# Mutating a nanobody against a plant cystatin domain

The starting design was a 119-residue nanobody (VHH) modelled against a cystatin domain-containing protein from a flowering plant (Magnoliopsida). All structures and outcomes here are computed predictions, and none came from an experiment.

Target sequence: MAFSASFSRSFSLLVIFSFLSLRFSSALRPGGRSAIPNVKSNTEVQDLGKFCVEKYNQVHDSRLVFSEVVQGERQVVSGMKYYLLIEAKDGDVLKKFDAVVVVQAWRHSKQMLSFSPSTD

Starting nanobody: QVKLEESGGGLVQAGRSLRLSCAASEHTLSKYSMGWFRQAPGKERESVAVIFRIDDGTSYADSVKGRFTISRDNAKKTLYLQMNSLKPEDTAVYYCAADTKQTLLFDSWGQGTQVTVSS

Folding the sequences together gives this model.
């Protein structure tokens, strides 16, 4: 007995709609956050993620080892605000962290606003 | 660093359009993230629109979304800002900038062009 193609399409549409709903929720945030495509090959964003891990280690006397930025969003403010999902090793364990960092080019400034374990 | 030269500014009535151009004399624009920034009298400089090198993705300040469009023509080595439905609040000096070192700190800047929007 096989489920109909209509059932499979309906399930796929629900998953796609859920992703679209998450995207719409992000787009409804103040300042218009948008996803960063191809983040894993984006050397500038990877370097920004590395900066966040290094800054966290410095402030908290920690020894996380940066692995990669796996997802990110960006938002125009007075500069550019980045919301990054970062993988880093804590000892031998790969963990995920949420970081927020603001870059203001005219001030030569990168300021990490937050860095915390990802709960999702 | 690259040499950047803005043009197309001026005095314009509210509700009208202007197109700003930024000429780069020596480098392929698609290699760089580039942006338009502005500074109104007595205010801090702010980002207006950015086009990213990796994906040609664009980001806009909320105050200009739907009215302004950033684009580039690599053959002409020119970055554009199409500004529609201009408001007096858009009055500022507009700067073109490029991130030639891929640091996101935008190391190359033009001299700026004045845009004045009258009622």
């Amino acid at each position: 007995m096989a489920f109909s193609a209509s059932f499979s399409r309906s399930f796929s549409l629900l998953v796609i709609f859920s992703f679209l709903s998450l995207r719409f929720s992000s787009a409804l945030r103040p300042g218009g956050r948008s996803a960063i495509p191809n983040v894993k090959s984006n050397t500038e964003v990877q370097d920004l993620g590395k900066f966040c891990v290094e800054k966290y280690n410095q402030v908290h006397d920690s020894r996380l080892v940066f692995s990669e930025v796996v997802q990110g969003e960006r938002q125009v403010v007075s500069g550019m605000k980045y919301y990054l999902l970062i993988e880093a090793k804590d000892g031998d364990v790969l963990k995920k962290f949420d970081a927020v960092v603001v870059v203001q080019a005219w001030r030569h400034s990168k300021q990490m606003l937050s860095f915390s374990p990802s709960t999702d | 660093q690259v040499k950047l030269e803005e043009s197309g500014g001026g005095l314009v009535q509210a509700g009208r359009s202007l197109r700003l151009s930024c000429a780069a004399s020596e480098h392929t624009l698609s290699k760089y993230s580039m942006g338009w920034f502005r500074q109104a009298p007595g205010k801090e400089r702010e980002s207006v629109a950015v086009i990213f090198r990796i994906d040609d993705g664009t980001s806009y300040a909320d105050s200009v979304k739907g009215r302004f469009t950033i684009s580039r023509d690599n053959a002409k080595k020119t970055l554009y800002l199409q500004m529609n439905s201009l408001k007096p609040e858009d009055t500022a000096v507009y700067y073109c900038a490029a991130d030639t070192k891929q640091t996101l700190l935008f190391d190359s800047w033009g001299q700026g062009t004045q845009v004045t929007v009258s009622s």

Numbering runs sequentially along each chain, with no antibody scheme. The nanobody sat with its framework against the target: F37, R45 and W109 met target W106, binder E44 formed a salt bridge with target R107, and binder S47 hydrogen-bonded to the loop at target S78 and G79. CDR2 combined nonpolar contacts around target M80 with salt bridges to target E44 and R74. CDR3 reached target E44, Y82, A105, H108 and K110.

Each step mutated the working design, meaning the best one so far, and was compared with it. Mutations always refer to the binder.

## Step 1: I54Y and L104F

With I54Y in CDR2 and L104F in CDR3, the modelled interface deteriorated sharply. I54 had rested against target N42, and L104 against target E44 and Y82. The variant could not be placed reliably. Aromatic rings may have been too bulky, but either mutation could have been responsible, and neither was kept.

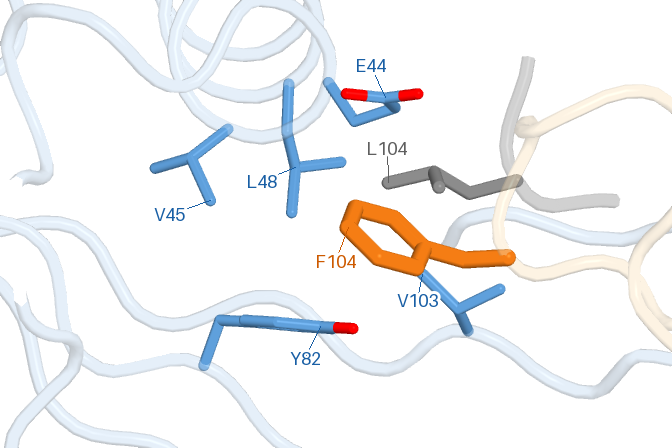
L104F near target E44, L48 and Y82, with the old side chain gray, the new one orange and target residues blue. The close-ups each come from a single predicted structure, whose polar contacts are dashed; the description keeps to bonds found in a majority of the models.

## Step 2: D99E

D99E in CDR3 caused a large deterioration of the modelled interface and was dropped. D99 already lay close to the like charge of target E44. Glutamate keeps that charge on a longer arm and may have increased the repulsion, though there was no dependable pose to confirm this.

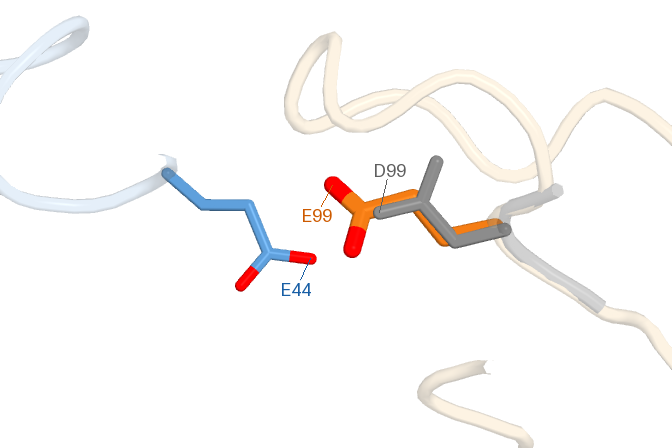
D99E and target E44, with the variant laid onto the earlier design's pose.

## Step 3: R53H

The modelled interface deteriorated with R53H in CDR2. The arginine had hydrogen-bonded to target T43 and lain along target E44, forming a salt bridge with it. Histidine is shorter and mostly neutral, so it probably could not replace that pairing. Its binding position was uncertain, and R53 stayed.

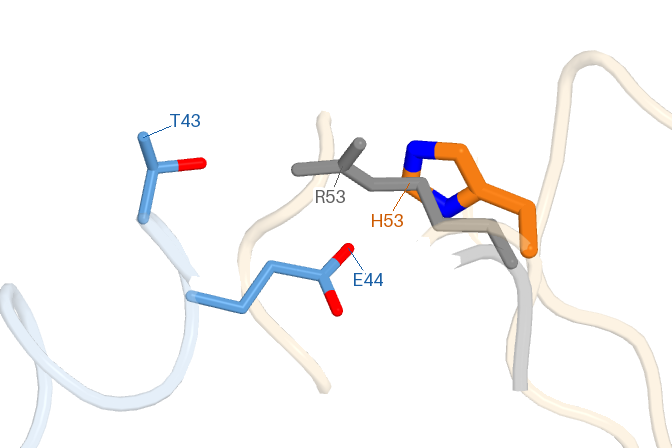
R53H beside target T43 and E44.

## Step 4: F52L

F52L, also in CDR2, made the modelled interface deteriorate severely, so it was discarded. F52 had pressed against target R74 and M80, and the leucine variant found no convincing placement. Both arginine and methionine interact well with an aromatic face, which suggests that being hydrophobic was not enough here.

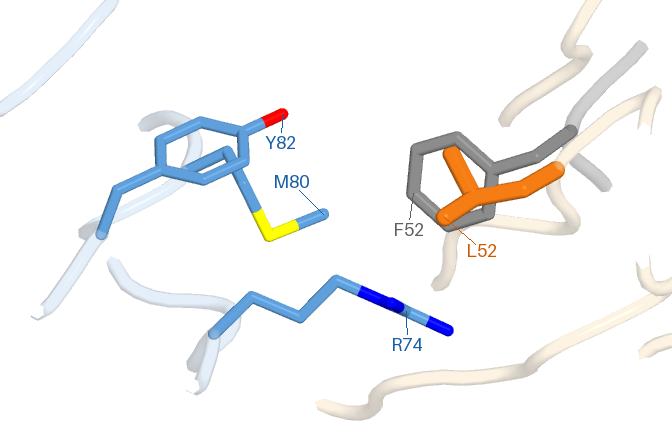
F52L among target R74, M80 and Y82.

## Step 5: L104G and L105G

Combining L104G and L105G in CDR3 brought a steep deterioration in the modelled interface. L104 had covered target E44 and Y82, while L105 lay against target H108 and K110. Glycines remove that nonpolar bulk and loosen the backbone, either of which might explain why no reliable pose emerged. Both leucines stayed.

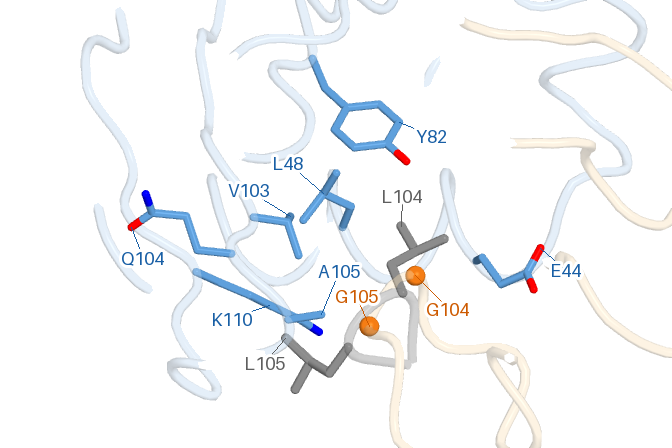
L104G and L105G near target E44, Y82 and K110, with the variant laid onto the earlier design's pose.

## Step 6: G57L

With G57L in CDR2, the modelled interface improved. The glycine had only grazed target R74, whereas leucine settled against P37 in a target loop. Proline's ring offers a nonpolar surface, and covering it probably accounted for the gain. G57L entered the working design.

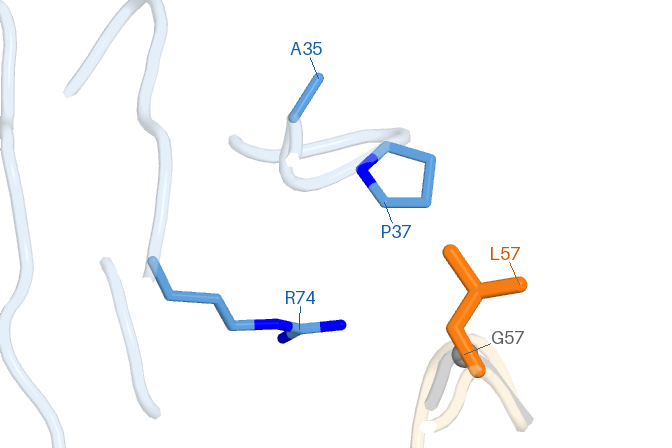
G57L near target A35, P37 and R74.

## Step 7: F52L and L105Y

The modelled interface deteriorated greatly when F52L in CDR2 was paired with L105Y in CDR3. F52's contacts with target R74 and M80 and L105's with H108 and K110 gave way to an uncertain pose. F52L had already been damaging alone, so this said little about tyrosine at 105. Neither was kept.

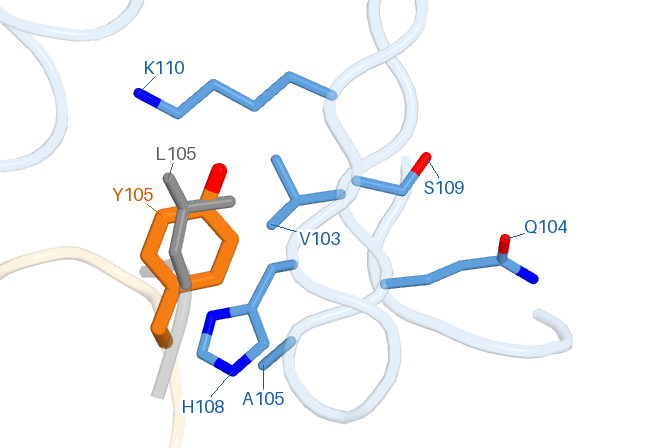
L105Y near target A105, H108 and K110.

## Step 8: L105G

On its own, L105G in CDR3 produced a large deterioration of the modelled interface and was rejected. The leucine had leaned on target H108 and K110, and without it the complex could not be modelled with confidence. Its contact with the histidine ring and the lysine's hydrocarbon stem may have anchored the loop.

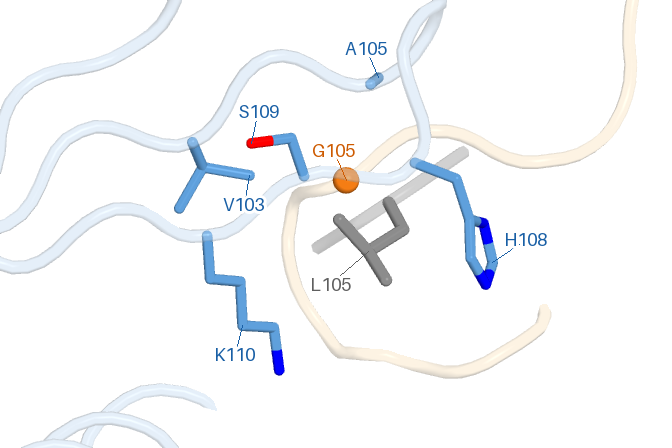
L105G near target H108 and K110, with the variant laid onto the earlier design's pose.

## Step 9: I54G and L105N

I54G in CDR2 and L105N in CDR3 together made the modelled interface deteriorate heavily. In the working design, I54 touched target N42 and E44, and L105 touched H108 and K110. The variant had no trustworthy pose and was dropped. Both mutations removed hydrophobic surface, but their effects could not be separated.

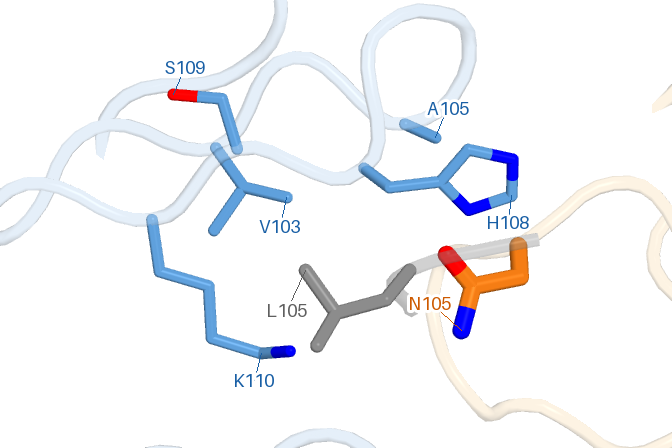
L105N beside target H108, S109 and K110.

## Step 10: T103D

T103D in CDR3 improved the modelled interface and joined the working design. Threonine and aspartate made the same backbone hydrogen bond to target K110, so the contacts did not explain the gain. A negative charge near the lysine could have helped, although no salt bridge appeared.

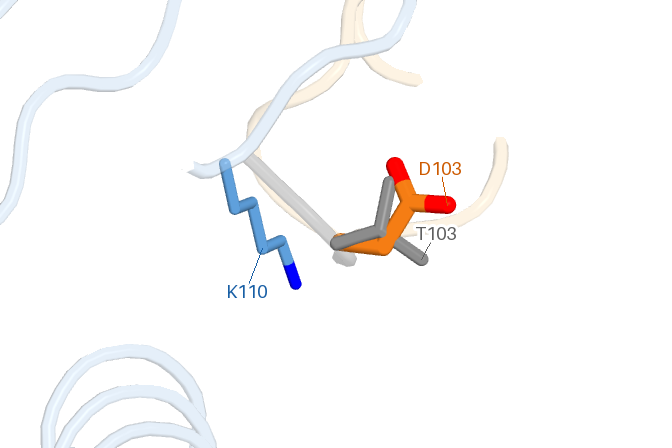
T103D beside target K110.

## Step 11: D55F

A severe deterioration of the modelled interface followed D55F in CDR2. D55 had touched target P37 and formed a salt bridge with target R74. Phenylalanine could in principle cover a proline, but it cannot supply the negative charge, which was the likely problem. No clear pose emerged, and D55 was retained.

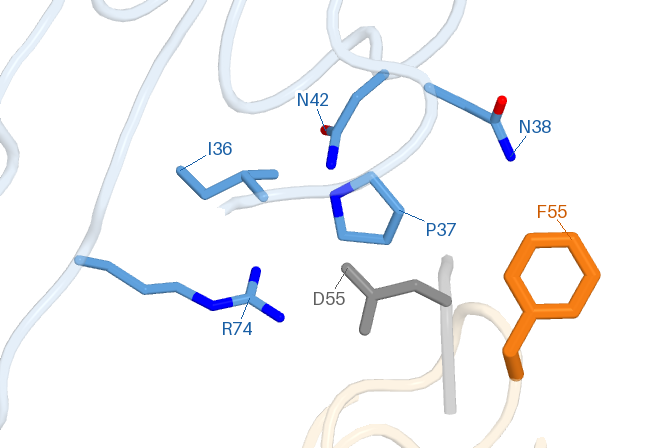
D55F near target P37, N42 and R74, with the variant laid onto the earlier design's pose.

## Step 12: V50S and L104W

With V50S in CDR2 and L104W in CDR3, the modelled interface deteriorated greatly. V50 had met target M80, and L104 target E44 and Y82. Serine is a poor partner for methionine, and tryptophan may have crowded its site. The variant's placement was unreliable, neither mutation could be singled out, and both were dropped.

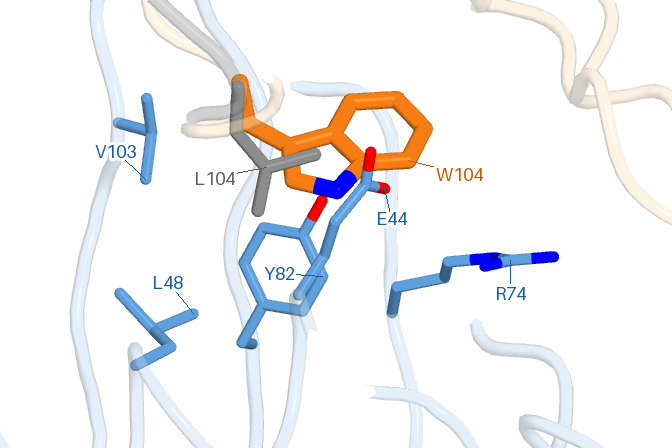
L104W near target E44, L48 and Y82, with the variant laid onto the earlier design's pose.

## Step 13: L57A and L105V

Making L57A in CDR2 alongside L105V in CDR3 led to a sharp deterioration of the modelled interface. L57 had covered target P37, and L105 had spanned target H108, S109 and K110. The replacements were nonpolar but shorter, so one or both may have fallen short of their partners. The pose was undetermined, and both leucines remained.

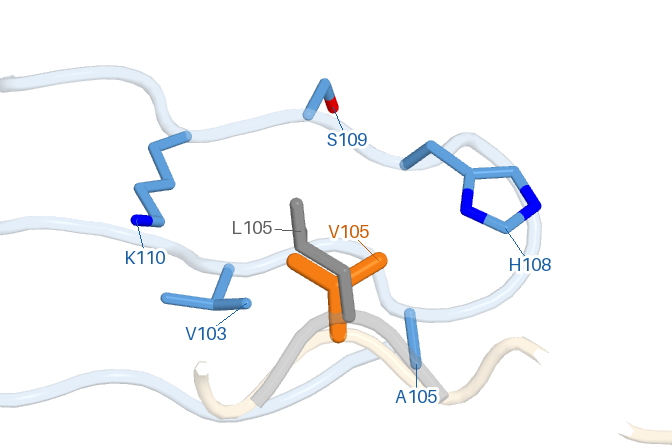
L105V near target H108, S109 and K110.

## Step 14: R53N and S59D

The CDR2 pair R53N and S59D made the modelled interface deteriorate steeply and was discarded. R53 had supplied the salt bridge to target E44, while S59 only brushed target S34, R74, V76 and M80. No dependable pose was found. Losing the arginine fitted step 3, but a charge beside V76 and M80 may also have been costly.

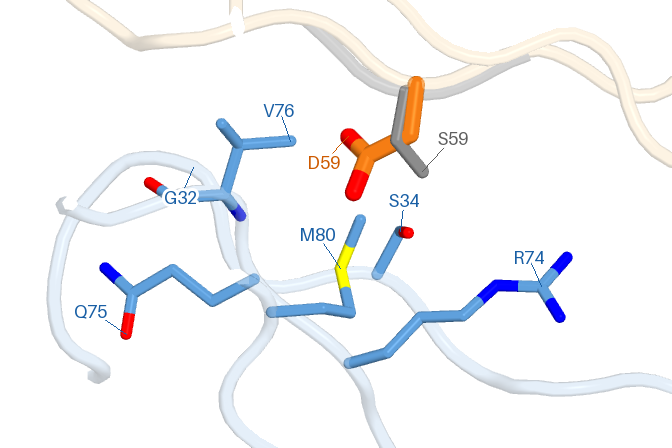
S59D near target R74, V76 and M80, with the variant laid onto the earlier design's pose.

## Step 15: F106L

Under F106L in CDR3, the modelled interface deteriorated. Leucine still touched target A105, as phenylalanine had. Elsewhere, binder S47 gained a hydrogen bond to the backbone of target S78, while binder E44 lost one to target W106. The larger ring may have helped seat the neighbouring framework, and F106 stayed.

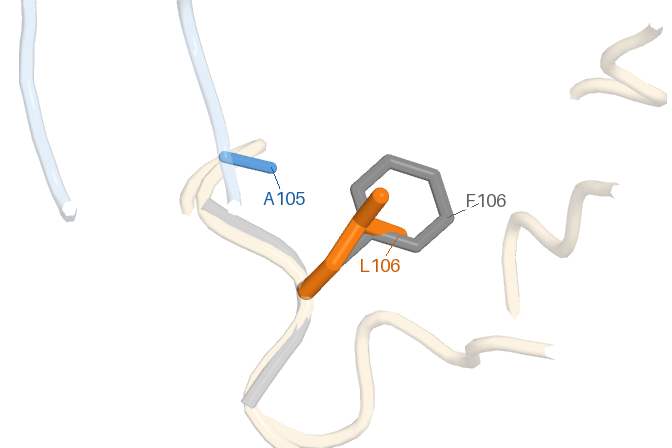
F106L beside target A105.

## Step 16: L104G

L104G alone in CDR3 was enough for a large deterioration of the modelled interface. L104 had lain against target E44 and Y82, and the glycine variant had no credible placement, so it was dropped. Together with the paired trials of phenylalanine and tryptophan, this was consistent with a site suited to a medium-sized aliphatic side chain.

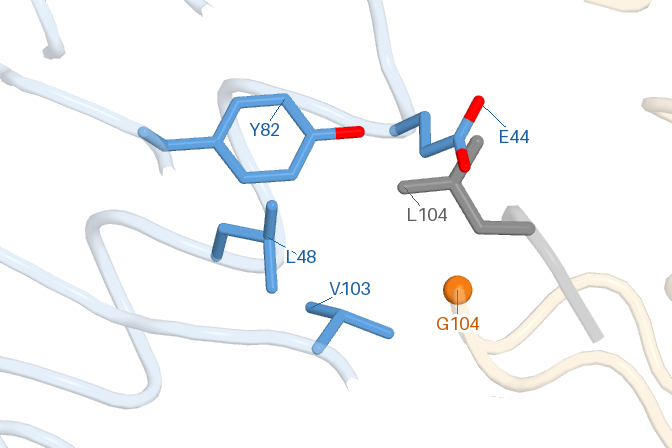
L104G near target E44, L48 and Y82.

## Step 17: D55G and L57P

The modelled interface deteriorated severely with D55G and L57P in CDR2. G55 kept neither the aspartate's contact with target P37 nor its salt bridge to R74, while binder P57 still touched P37. Binder S47 gained a hydrogen bond to the backbone of target G79, and binder I54 lost contact with target E44. The missing salt bridge echoed step 11, though proline may also have distorted the loop. Neither mutation was kept.

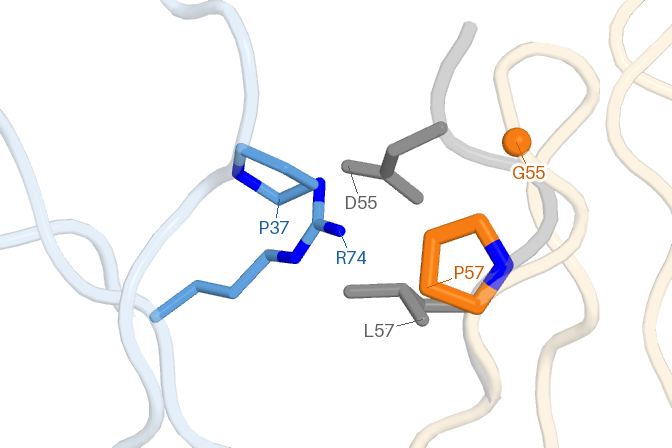
D55G and L57P near target P37 and R74, with the old binder laid onto the new pose.

## Step 18: D56G and S59L

D56G and S59L in CDR2 improved the modelled interface, and both entered the working design. Position 56 made no consistent target contact before or after. At 59, the serine's glancing contacts gave way to a leucine lying against target R74, V76 and M80. Covering this largely nonpolar strand surface was a plausible explanation, but glycine may also have eased the loop's shape, and neither mutation was tested alone.

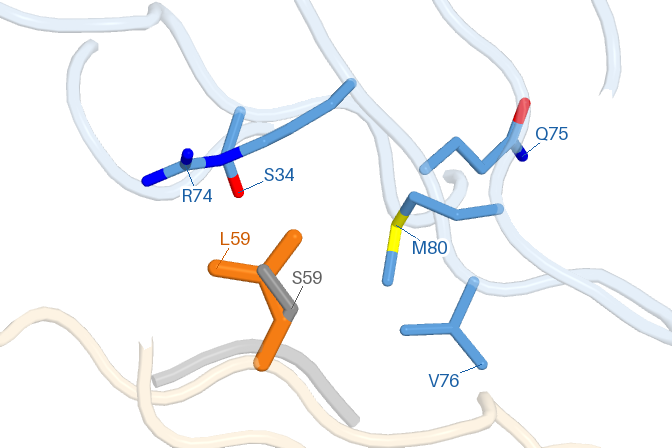
S59L near target R74, V76 and M80.

## Step 19: L105N

L105N by itself in CDR3 caused a large deterioration of the modelled interface and was rejected. Asparagine still touched target H108 but lost leucine's contact with K110, and binder S47 no longer rested against target G79. Asparagine is close to leucine in size, so nonpolar character and shape probably mattered here.

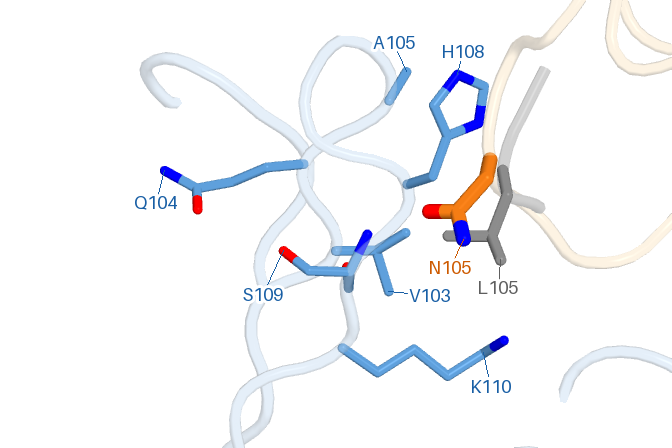
L105N near target A105, H108 and K110.

## What this target wants from a binder

The best design came from step 18 and carried D56G, G57L, S59L and T103D. Its modelled interface was greatly improved over the start and was predicted with confidence.

Final nanobody: QVKLEESGGGLVQAGRSLRLSCAASEHTLSKYSMGWFRQAPGKERESVAVIFRIDGLTLYADSVKGRFTISRDNAKKTLYLQMNSLKPEDTAVYYCAADTKQDLLFDSWGQGTQVTVSS

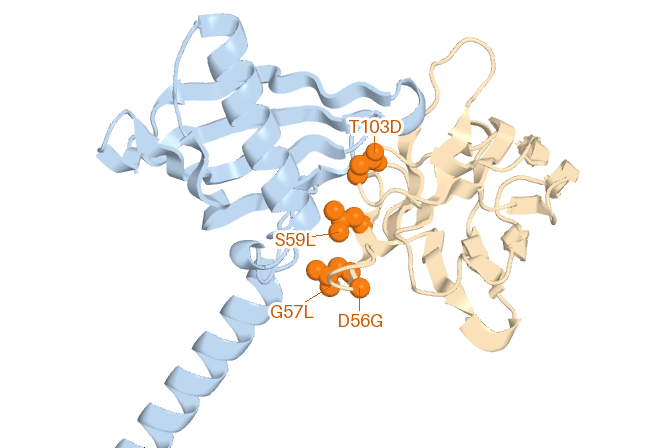
The final complex, with the target pale blue, the binder pale orange and side chains that differ from the start as orange spheres.

In CDR2, the predictions favored an aromatic F52 against target R74 and M80, a positive R53 opposite target E44, and a negative D55 opposite target R74. They also favored leucine at 57, over target P37. Leucine at 59, over target V76 and M80, was supported only together with G56.

In CDR3, the predictions favored leucine at 104 against target E44 and Y82, leucine at 105 against target H108 and K110, and phenylalanine at 106 beside target A105. Aspartate was preferred to threonine at 103, near target K110. The framework contacts around target S78, W106 and R107 were present in both the starting and final designs, but those binder positions were never mutated.

The predictions argued against removing either CDR2 salt bridge, replacing F52 or F106 with leucine, stripping the side chain from 104 or 105, putting asparagine at 105, or lengthening the acid at 99 beside target E44. Changes at 50 and 54, and aromatics at 104 and 105, fared poorly only in combinations, so their individual effects remained open.